# Reading a nanobody interface against FabZ, one mutation at a time

The target is FabZ, the bacterial 3-hydroxyacyl-[acyl-carrier-protein] dehydratase, an enzyme of fatty acid synthesis. The binder is a nanobody: a single antibody domain that usually grips its target through three loops, CDR1, CDR2 and CDR3. Every structure and every outcome below is a computed estimate of interface quality, and no experiment stands behind any of them.

Target sequence: MLDVKQIQKLLPHRYPFLLVDRVLEVTADSITAIKNVTVNEEFFNGHFPNQPIMPGVLQIEALAQVAGIYALSQPAAPQDVTTLFAGVDGVKWKKPVLPGDQLKLTVKIVKMRNPLIICQGTASVNEETVCEVAEMKMMILKQP

Starting binder sequence: EVQLVESGGGLVQAGGSLRLSCVASGITLGDFNMAWYRQPPGNERDWVATIFMSATYYADSVKGRFTVSRDNAKNTLYLQMNSLEPEDTATYYCWDKFNGIWGQGTLVTVSS

Here is the predicted structure of the unmutated complex.
């Protein structure tokens, strides 16, 4: 299990844009992490007044950060790099994500050929899928 | 204050086995991204193996012969080296990716 201090040594993201609280498991081709969605999330200020719902695009971002942790932890990963989106396909949101939910974020690596990463993502709450991403394409770039 | 100390190197005949240890102090290893590198005489430091949580990765030249593992109760990283070849002769280093810290190295010599 990785805590937020260890995650911050891999990812450049910080409050309020760091969306990964812990890494639970890393295997040869997968990574599983969590985000606790609390009443205190800054995005609830605008999304939406009187009805807090986590934006679906931030669920994709959370999955991308998990993929970034996997990529930047690899033996061949260059130093001082980050990941950016190159494309996203086949996104489905199945249930709203609300304050009090814990997202389980699972990323499966399909292909990793520096600088390109192709992976699949699934976010769930209480073992029920809330977001699926059939394909995420990301690029490893040198950190400015 | 954070230190990595390798041990277990020595002289071994080709086909033999050694187990290297890397003891950490000043941190609890846990699930850290840890690696073994080696530096053959007169050459650059080459990556050998990595362990990160449950995942293990190996250089092609050692795959199937070497196994990286850790024992969190002993705060120790291991490299089990089997079927050793003269080309495995090197100083072996452990590396902590999260803290950017190297051990001092332990020499392995494989004679034919």
């Amino acid at each position: 299990m990785l805590d937020v201090k260890q995650i911050q040594k891999l990812l450049p993201h910080r409050y309020p844009f760091l969306l990964v609280d812990r890494v639970l498991e890393v295997t040869a081709d997968s990574i599983t992490a969590i985000k606790n969605v609390t009443v205190n999330e800054e995005f609830f200020n605008g999304h939406f007044p009187n009805q807090p719902i986590m934006p679906g695009v931030l669920q994709i971002e959370a999955l991308a950060q998990v993929a970034g942790i996997y990529a930047l932890s690899q033996p061949a990963a260059p130093q001082d790099v980050t990941t950016l989106f190159a494309g996203v396909d086949g996104v489905k949101w199945k249930k709203p994500v609300l304050p009090g939910d814990q997202l389980k974020l699972t990323v499966k690596i399909v292909k990793m050929r520096n600088p390109l990463i192709i992976c699949q993502g699934t976010a769930s709450v209480n073992e029920e899928t809330v977001c699926e991403v059939a394909e995420m394409k990301m690029m490893i770039l040198k950190q400015p | 204050e954070v230190q990595l100390v390798e041990s277990g190197g020595g002289l071994v005949q080709a086909g033999g086995s050694l187990r290297l240890s890397c003891v950490a102090s000043g941190i609890t290893l846990g699930d850290f991204n840890m690696a073994w590198y080696r530096q053959p005489p007169g050459n650059e430091r080459d990556w050998v193996a990595t362990i990160f949580m449950s995942a293990t990765y190996y250089a092609d030249s050692v795959k199937g012969r070497f196994t990286v593992s850790r024992d969190n109760a002993k705060n120790t990283l291991y490299l089990q080296m089997n079927s050793l070849e003269p080309e495995d002769t090197a100083t072996y280093y452990c590396w902590d990716k999260f803290n950017g810290i190297w051990g001092q190295g332990t020499l392995v010599t494989v004679s034919s």

Residues are numbered by simple position along each chain, not by an antibody numbering scheme.

In the starting model, CDR2 did much of the work. It ran beside the target strand V23 to T27, where the binder's S54 and A55 made backbone-to-backbone hydrogen bonds with V26. M53 covered a broad greasy patch from M1 to V26, and F52 sat against L2, V26 and S73. At the far end of the loop, Y57 touched Q74 and P75, with T50 and the framework residue W47 also against P75. CDR1 added hydrogen bonds from the side chains of D31 and N33 to the target backbone at M1 and S73, while F32 rested on Q6. From CDR3, F98 reached L2, Q6 and L10, and N99 hydrogen-bonded to K9.

Each variant below was built on the best design so far, called the parent. A variant's mutations were carried forward only if it became the new parent.

## 1. A55V, Y57L and F98W

If the binder is given A55V, Y57L and F98W, it will likely bind the target much worse. The parent, still the starting design, was kept.

A55 had been a small residue tucked against V26 and T27, Y57 had both packed on Q74 and hydrogen-bonded to it, and F98 had filled a greasy spot in CDR3. For the variant, the model could not settle on a way for the binder to sit, so there were no new contacts to compare. One plausible factor is that leucine has neither the aromatic ring nor the polar group that tyrosine offered Q74, but three mutations changed together and none can be blamed alone.

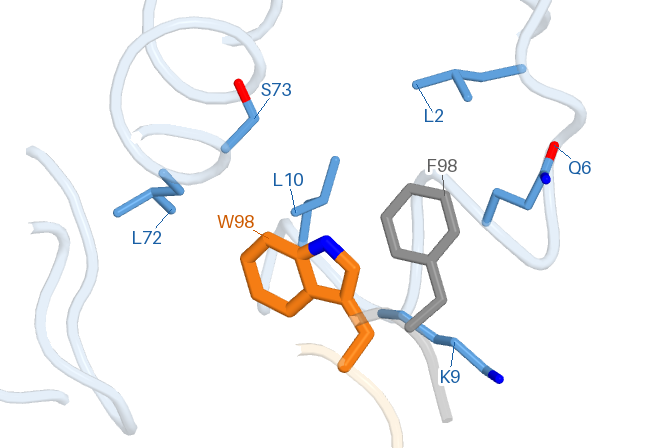
Close-up of F98W, with the old side chain in gray, the new one in orange, and target residues including L2, Q6, K9 and L10 in blue. The close-ups each come from a single predicted structure, whose polar contacts are dashed; the text counts only contacts that most of the models share.

## 2. T50I, F52Y and N99M

Predicted binding of this binder to the target, given T50I, F52Y and N99M, dropped a long way. The parent was unchanged.

T50 and F52 are in CDR2, the first against P75 and the second against L2, V26 and S73. N99, in CDR3, hydrogen-bonded to K9. Again the variant had no reliable placement on the target. N99M took away a polar side chain that had been bonding to a charged lysine, and methionine cannot replace that bond. This may have contributed, though the trial does not separate it from the other two mutations.

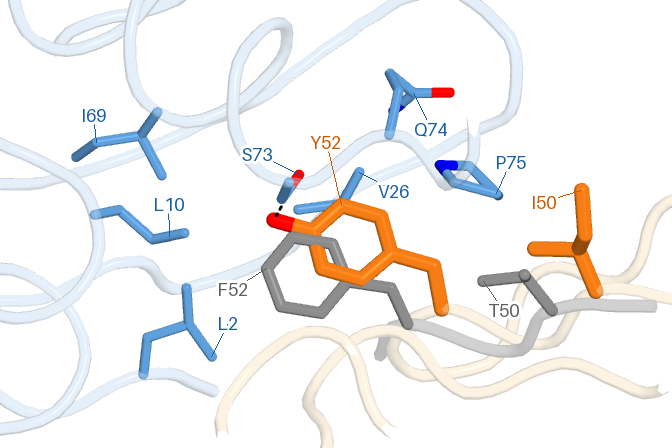
Close-up of F52Y and T50I, with target residues including L2, V26, S73 and P75.

## 3. Y57W

The sequence containing Y57W was predicted to bind the target far more tightly. It became the new parent, so W57 was carried forward.

Position 57 lies at the end of CDR2. Y57 had packed on Q74 and P75 and hydrogen-bonded to Q74. W57 kept all of that and added contact with Y70, while F32 in CDR1 also gained contact with K9. The likely reason is size: tryptophan offers a larger aromatic surface to Y70 and P75 and can still hydrogen-bond to Q74. As the only mutation, Y57W can take the credit for the predicted gain.

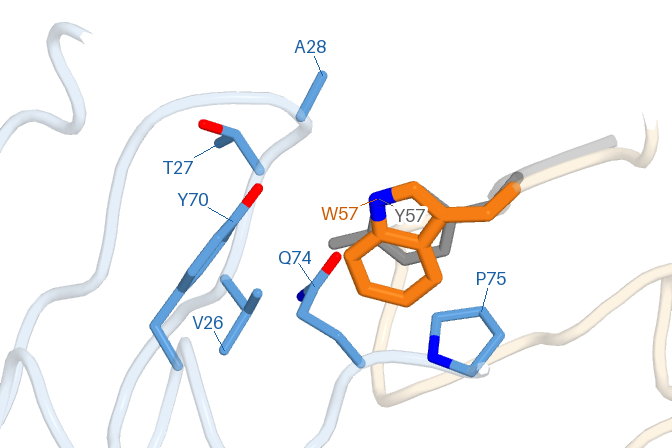
Close-up of Y57W, with target residues including Y70, Q74 and P75.

## 4. N33Y

It is N33Y whose consequences for binding are reported here: predicted binding held about level. The parent stayed as it was, with N33 in place.

N33, in CDR1, used its side chain to hydrogen-bond to the backbone of S73. Y33 made the same kind of bond and also packed on S73. Elsewhere, F98 picked up contact with L2 and L10, while F32 let go of K9 and L10. The larger aromatic side chain evidently fitted in the model, and the local gains may simply have been offset by the losses at F32.

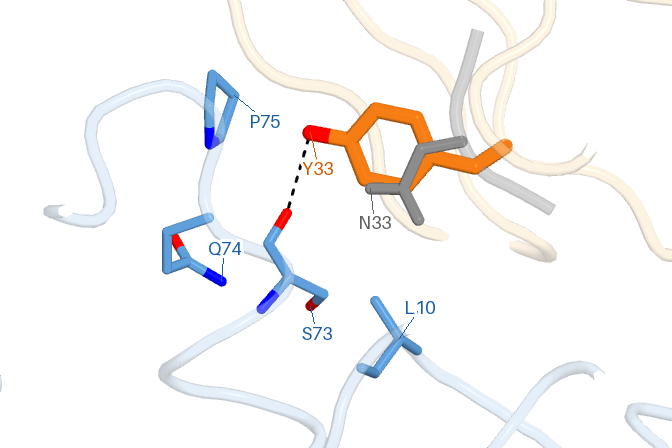
Close-up of N33Y, with target residues L10, S73, Q74 and P75.

## 5. D31N, F52L and M53L

Per the model, D31N, F52L and M53L together probably did not alter affinity for the target. None of the three was carried forward.

In CDR1, D31 had hydrogen-bonded to the backbone of M1, and N31 was left only grazing M1, L2 and Q6. In CDR2, L52 kept L2 and V26 but lost L10 and S73, and L53 kept M1, L2, E25 and V26 but lost V23 and L24. The contacts thinned, yet the prediction did not move, so they do not explain the result. Perhaps it was enough that both CDR2 replacements were still greasy, as suits this patch of the target.

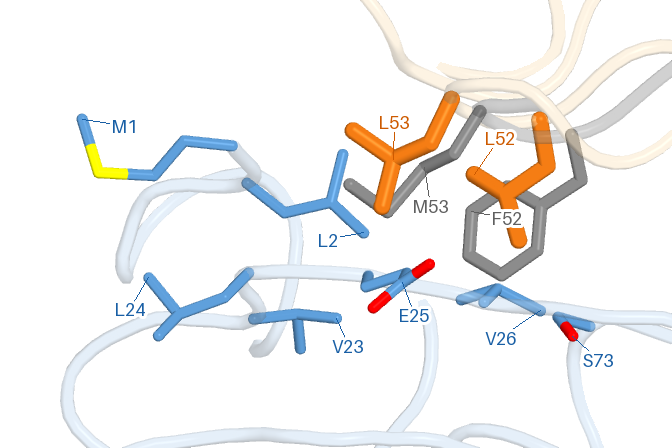
Close-up of M53L and F52L, with target residues including M1, L2, V23, L24 and V26.

## 6. G100D

G100D is likely, relative to the running best, strongly detrimental to binding the target. The parent kept G100.

G100 sits in CDR3, just past F98 and N99, and had no steady contact with the target. D100 had none either. The changes were elsewhere: K97 gained a hydrogen bond to the backbone of L72 and F98 gained L2, but F32 lost L2, K9 and L10. These shifts do not clearly account for so large a predicted loss. A possible cause is that a bulkier, negatively charged residue does not suit this spot in the loop, even without touching the target.

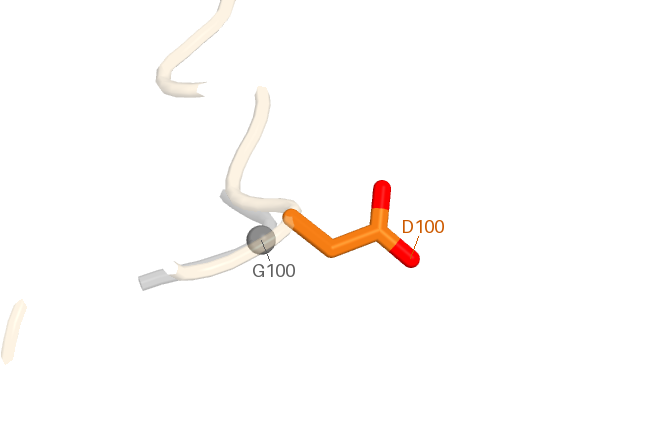
Close-up of G100D, where no target residue is close enough to be drawn.

## 7. D31Y, N33R, F52P and A55D

If the binder is given D31Y, N33R, F52P and A55D, it will likely bind the target much worse. The parent was retained.

All four positions touched the target: D31 and N33 through hydrogen bonds to the backbone of M1 and S73, F52 through packing on L2, L10, V26 and S73, and A55 through packing on V26 and T27. The model found no dependable arrangement for the variant. F52P exchanged a large aromatic side chain for a small, rigid one, which would probably leave the greasy patch poorly covered, but the other three mutations could have mattered as much.

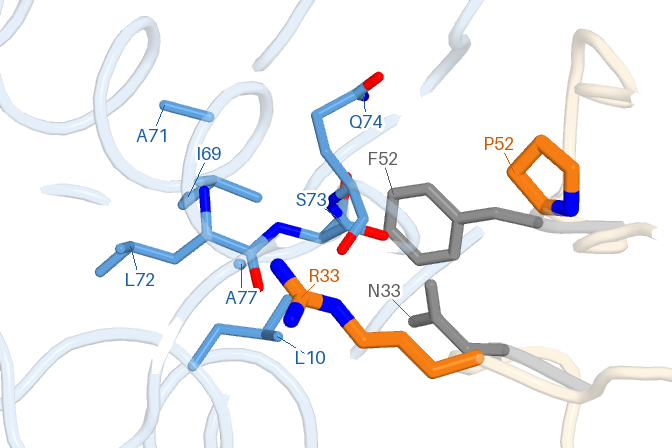
Close-up of N33R and F52P, with the variant laid onto the earlier design's pose and target residues including L10, L72, S73 and Q74.

## 8. F52Y, S54L and F98M

Given F52Y, S54L and F98M, the predicted binding of this binder to the target dropped sharply. The parent did not change.

F52 had packed on L2, L10, V26 and S73. S54, also in CDR2, had used its side chain to hydrogen-bond to the backbone of V26. F98 had packed on Q6 and K9, with its own backbone hydrogen-bonded to K9. No trustworthy pose came back for the variant. Leucine at 54 cannot make the side-chain hydrogen bond that serine made, a plausible part of the loss, though not one this trial isolates.

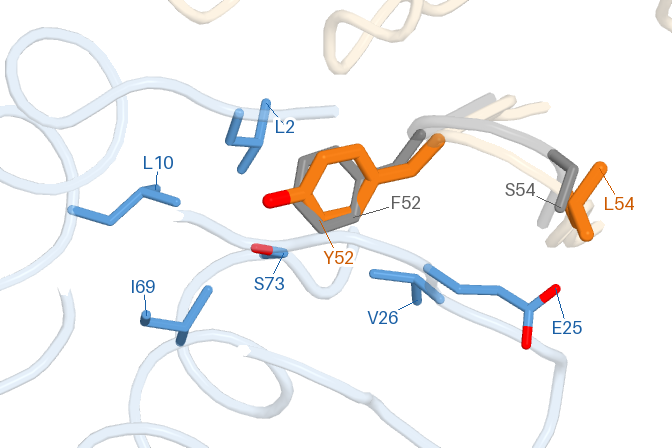
Close-up of F52Y and S54L, with target residues including L2, L10, E25, V26 and S73.

## 9. N33H, T50V, F52N and K97F

The sequence containing N33H, T50V, F52N and K97F was predicted to bind the target far more loosely. The parent carried on unaltered.

N33 had bonded to the backbone of S73, T50 had rested on P75, and F52 had covered L2, L10, V26 and S73. K97, in CDR3, had only brushed L10 and L72. The variant's position on the target could not be modelled with confidence. F52N put a small polar group where a large greasy one had faced mostly greasy neighbors, a likely mismatch, but the four mutations cannot be told apart.

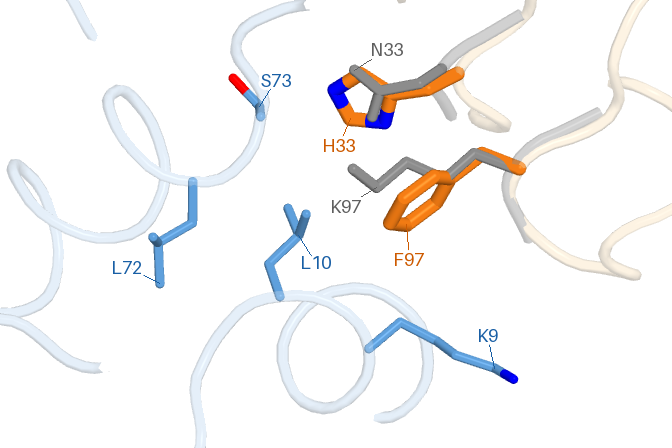
Close-up of K97F and N33H, with the variant laid onto the earlier design's pose and target residues K9, L10, L72 and S73.

## 10. F32W, F52L, S54K and A55F

It is F32W, F52L, S54K and A55F whose consequences for binding are reported here: predicted binding worsened greatly. The parent held its place.

F32 had packed on L2, Q6, K9 and L10, F52 on its greasy patch, and A55 on V26 and T27, while S54 had bonded to the backbone of V26. The model could not place the variant. A55F is one suspect, since a large ring replaced a very small side chain lying close to the target strand. That remains a guess with four mutations in play.

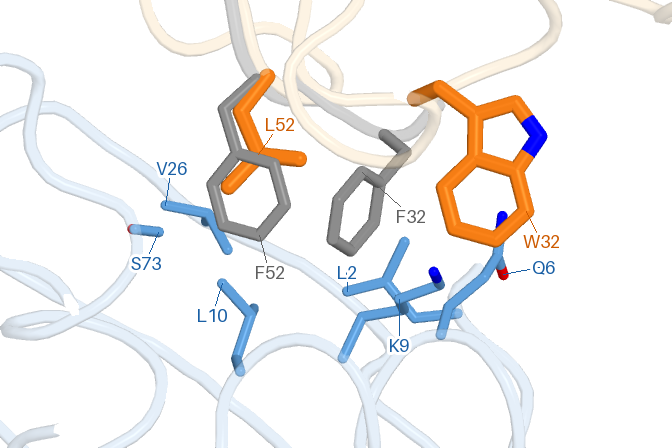
Close-up of F52L and F32W, with the variant laid onto the earlier design's pose and target residues including L2, Q6, K9 and L10.

## 11. N33Y, S54K and T56I

Per the model, N33Y, S54K and T56I together probably boosted affinity for the target. This variant became the new parent, carrying all three mutations forward.

Y33 again bonded to the backbone of S73 and packed on that residue. K54 packed on E25 and T27, formed a salt bridge with E25, and shared a backbone-to-backbone hydrogen bond with V26. I56 touched nothing steadily, just like T56. F98 gained L2 and L10, while F32 lost L2, K9 and L10. The most natural explanation is opposite charges meeting at K54 and E25. N33Y had been level on its own in the earlier parent, but S54K and T56I were not tested separately here.

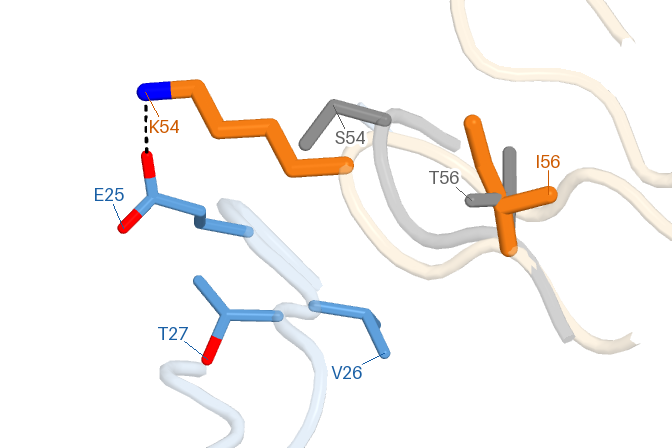
Close-up of S54K and T56I, with target residues E25, V26 and T27.

## 12. T28D, G30V and M53L

T28D, G30V and M53L are likely, relative to the running best, detrimental to binding the target. They were not carried forward.

T28 and G30, in CDR1, had no steady contact before or after the change. The visible difference was in CDR2: M53 had covered M1, L2, V23, L24, E25 and V26, but L53 held only E25 and V26. K54 also lost its packing on T27. Leucine's shorter reach may explain the smaller footprint, though the trial does not isolate M53L from the two CDR1 mutations.

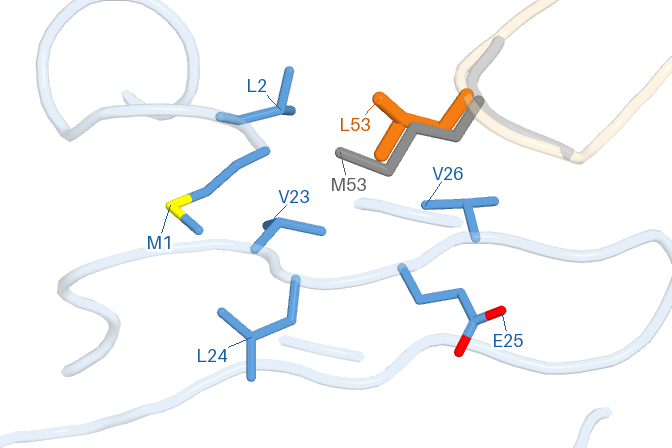
Close-up of M53L, with target residues M1, L2, V23, L24, E25 and V26.

## 13. F98W

If the binder is given F98W, it will likely bind the target worse. The parent kept F98.

In this parent, F98 packed on L2, Q6, K9 and L10, and its backbone hydrogen-bonded to K9. W98 showed exactly the same contacts, so the list does not explain the decline. Tryptophan is larger than phenylalanine, and it may fit this CDR3 spot less comfortably while touching the same neighbors. Here F98W was tested alone, so the predicted loss belongs to it.

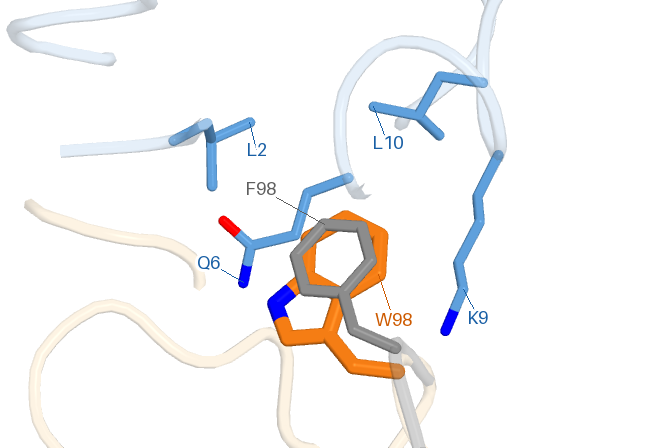
Close-up of F98W, with target residues L2, Q6, K9 and L10.

## 14. F32Y

Predicted binding of this binder to the target, given F32Y, stayed about level. The parent still had F32.

Since the changes of trial 11, F32 in CDR1 had only skimmed Q6, and Y32 did the same. Adding one polar group to a side chain with so little contact probably had little to act on.

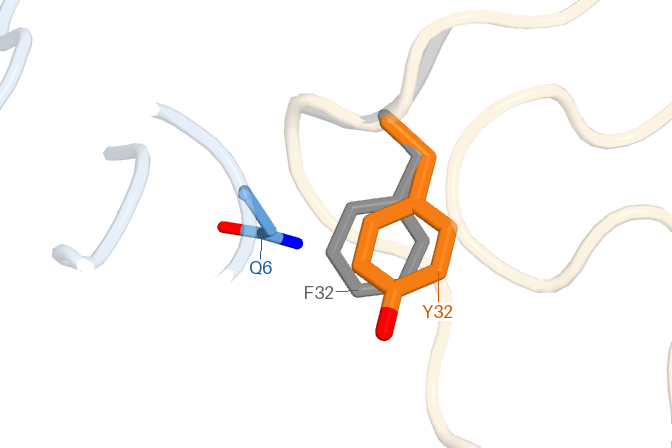
Close-up of F32Y, with target residue Q6.

## 15. D31G, F32Y and F98Y

The sequence containing D31G, F32Y and F98Y was predicted to bind the target far more loosely. The parent was left as it stood.

D31 had hydrogen-bonded to the backbone of M1, and G31, with no side chain to offer, touched nothing steadily. Y32 still only skimmed Q6. Y98 kept L2, Q6, K9 and the backbone bond to K9, but lost L10. F32Y had been level alone in this same parent, so suspicion falls on losing the M1 bond, making residue 98 more polar, or both.

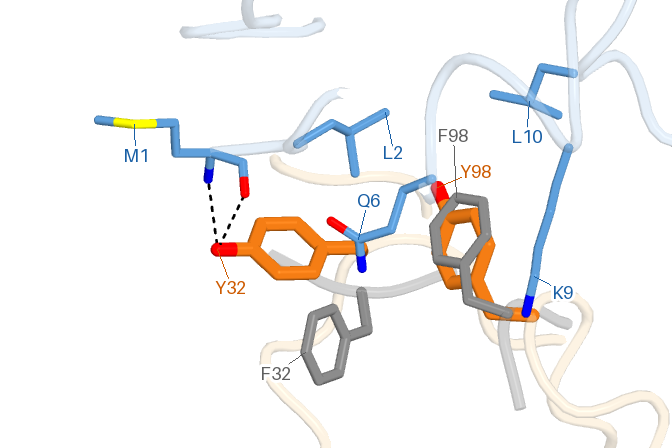
Close-up of F98Y and F32Y, with target residues M1, L2, Q6, K9 and L10.

## 16. G30V, D31N, F32S and K54Y

It is G30V, D31N, F32S and K54Y whose consequences for binding are reported here: predicted binding improved. This variant became the new parent, with all four mutations carried forward.

V30 had no steady contact, as with G30. N31 kept the hydrogen bond to the backbone of M1 and also packed on M1. S32 gave up F32's faint touch on Q6. Y54 lost the salt bridge with E25, but still packed on E25 and T27 and kept the backbone pairing with V26. F52 gained L10, while A55 lost V26. Tyrosine's broad aromatic side chain may make up for the missing charge, though the gain belongs to the set of four.

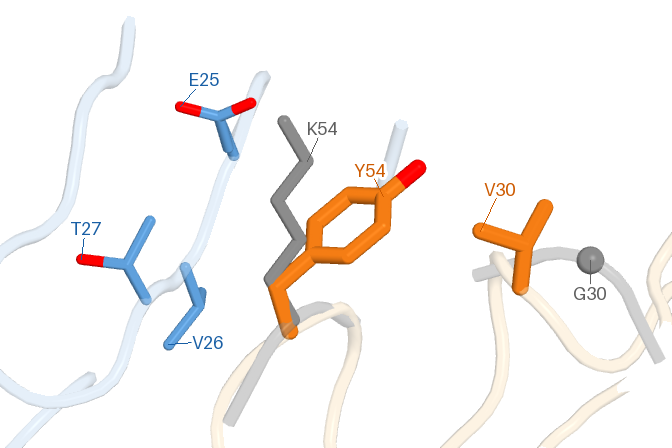
Close-up of K54Y and G30V, with target residues E25, V26 and T27.

## 17. L29I, M53L and Y54K

Per the model, L29I, M53L and Y54K together probably lowered affinity for the target. The parent kept L29, M53 and Y54.

Position 29, in CDR1, had no steady contact either way. L53 held L2, E25 and V26 but lost M1, V23 and L24. K54 regained the salt bridge with E25 and kept its packing and backbone bond, and A55 regained V26. The restored charge pair was not enough to prevent a predicted decline, which may owe something to leucine's smaller footprint at 53.

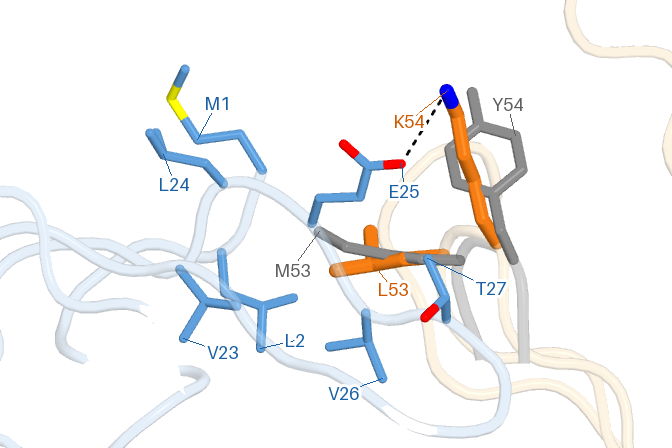
Close-up of M53L and Y54K, with target residues including M1, L2, V23, L24 and E25.

## 18. N31L, F52E, M53Y and N99E

N31L, F52E, M53Y and N99E are likely, relative to the running best, strongly detrimental to binding the target. The parent remained the variant from trial 16.

N31 had bonded to and packed on M1, F52 and M53 had covered the greasy patch, and N99 had lightly touched K9. The model offered no credible pose for the variant. F52E placed a negative charge where an aromatic ring had faced L2, L10 and V26, a poor chemical match that may have weighed heavily, although three other mutations came with it.

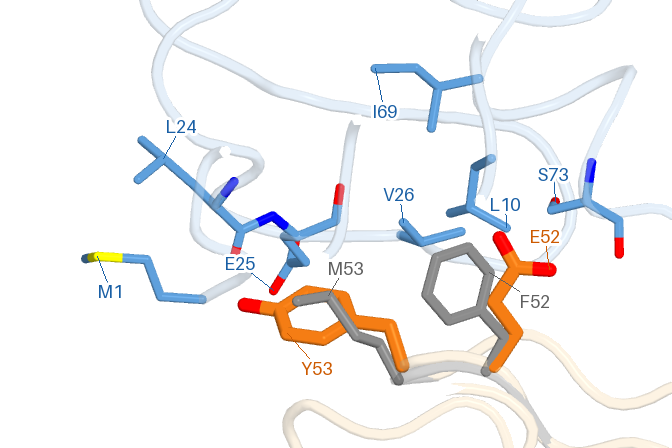
Close-up of M53Y and F52E, with the variant laid onto the earlier design's pose and target residues including M1, L10, L24 and V26.

## The best design, and what this target wants

The overall best was the variant from trial 16, predicted to bind far better than the starting design. It differs from the start by G30V, D31N, F32S, N33Y, S54Y, T56I and Y57W.

Final binder sequence: EVQLVESGGGLVQAGGSLRLSCVASGITLVNSYMAWYRQPPGNERDWVATIFMYAIWYADSVKGRFTVSRDNAKNTLYLQMNSLEPEDTATYYCWDKFNGIWGQGTLVTVSS

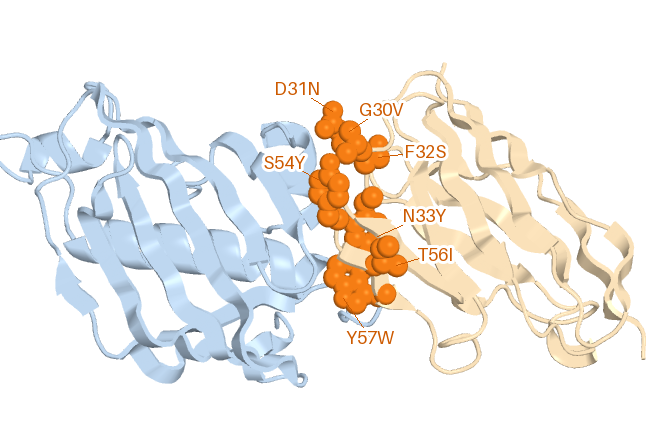
The whole final complex, with the target in pale blue, the binder in pale orange, and the side chains that differ from the start as orange spheres.

The predictions favor a binder that lays CDR2 along the target strand V23 to T27 and anchors both ends. The clearest lesson is at position 57, where a large aromatic side chain that can also hydrogen-bond suits Y70, Q74 and P75. Tryptophan alone brought a large predicted gain.

Positions 52 and 53 face greasy ground. Phenylalanine at 52 is the safest choice: leucine was tolerated in one set of mutations, while every set with a polar, charged or proline replacement fared far worse. Methionine at 53 covers the most target surface. Leucine there was level once and worse twice, always in company, so the case against it is suggestive only.

Position 54 should reach E25 and T27 while keeping the backbone pairing with V26. Lysine and tyrosine both did so in improved sets, with tyrosine in the best one. Position 55 is best left small, since every set that enlarged it failed, though never alone.

In CDR1, position 31 favors a side chain that can hydrogen-bond to the backbone of M1, and asparagine serves in the final design. Position 33 accepts asparagine or tyrosine, both able to bond to the backbone of S73. Position 32 matters less: tyrosine was neutral alone, and serine is present in the best design.

In CDR3, phenylalanine at 98 is favored against L2, Q6, K9 and L10. Tryptophan alone was predicted to be worse, and the sets with tyrosine or methionine fared far worse. G100 should stay glycine rather than become aspartate, a reminder that a residue can matter without touching the target. Above all, the predictions advise against putting charge or extra polarity into the greasy patch around L2, L10 and V26.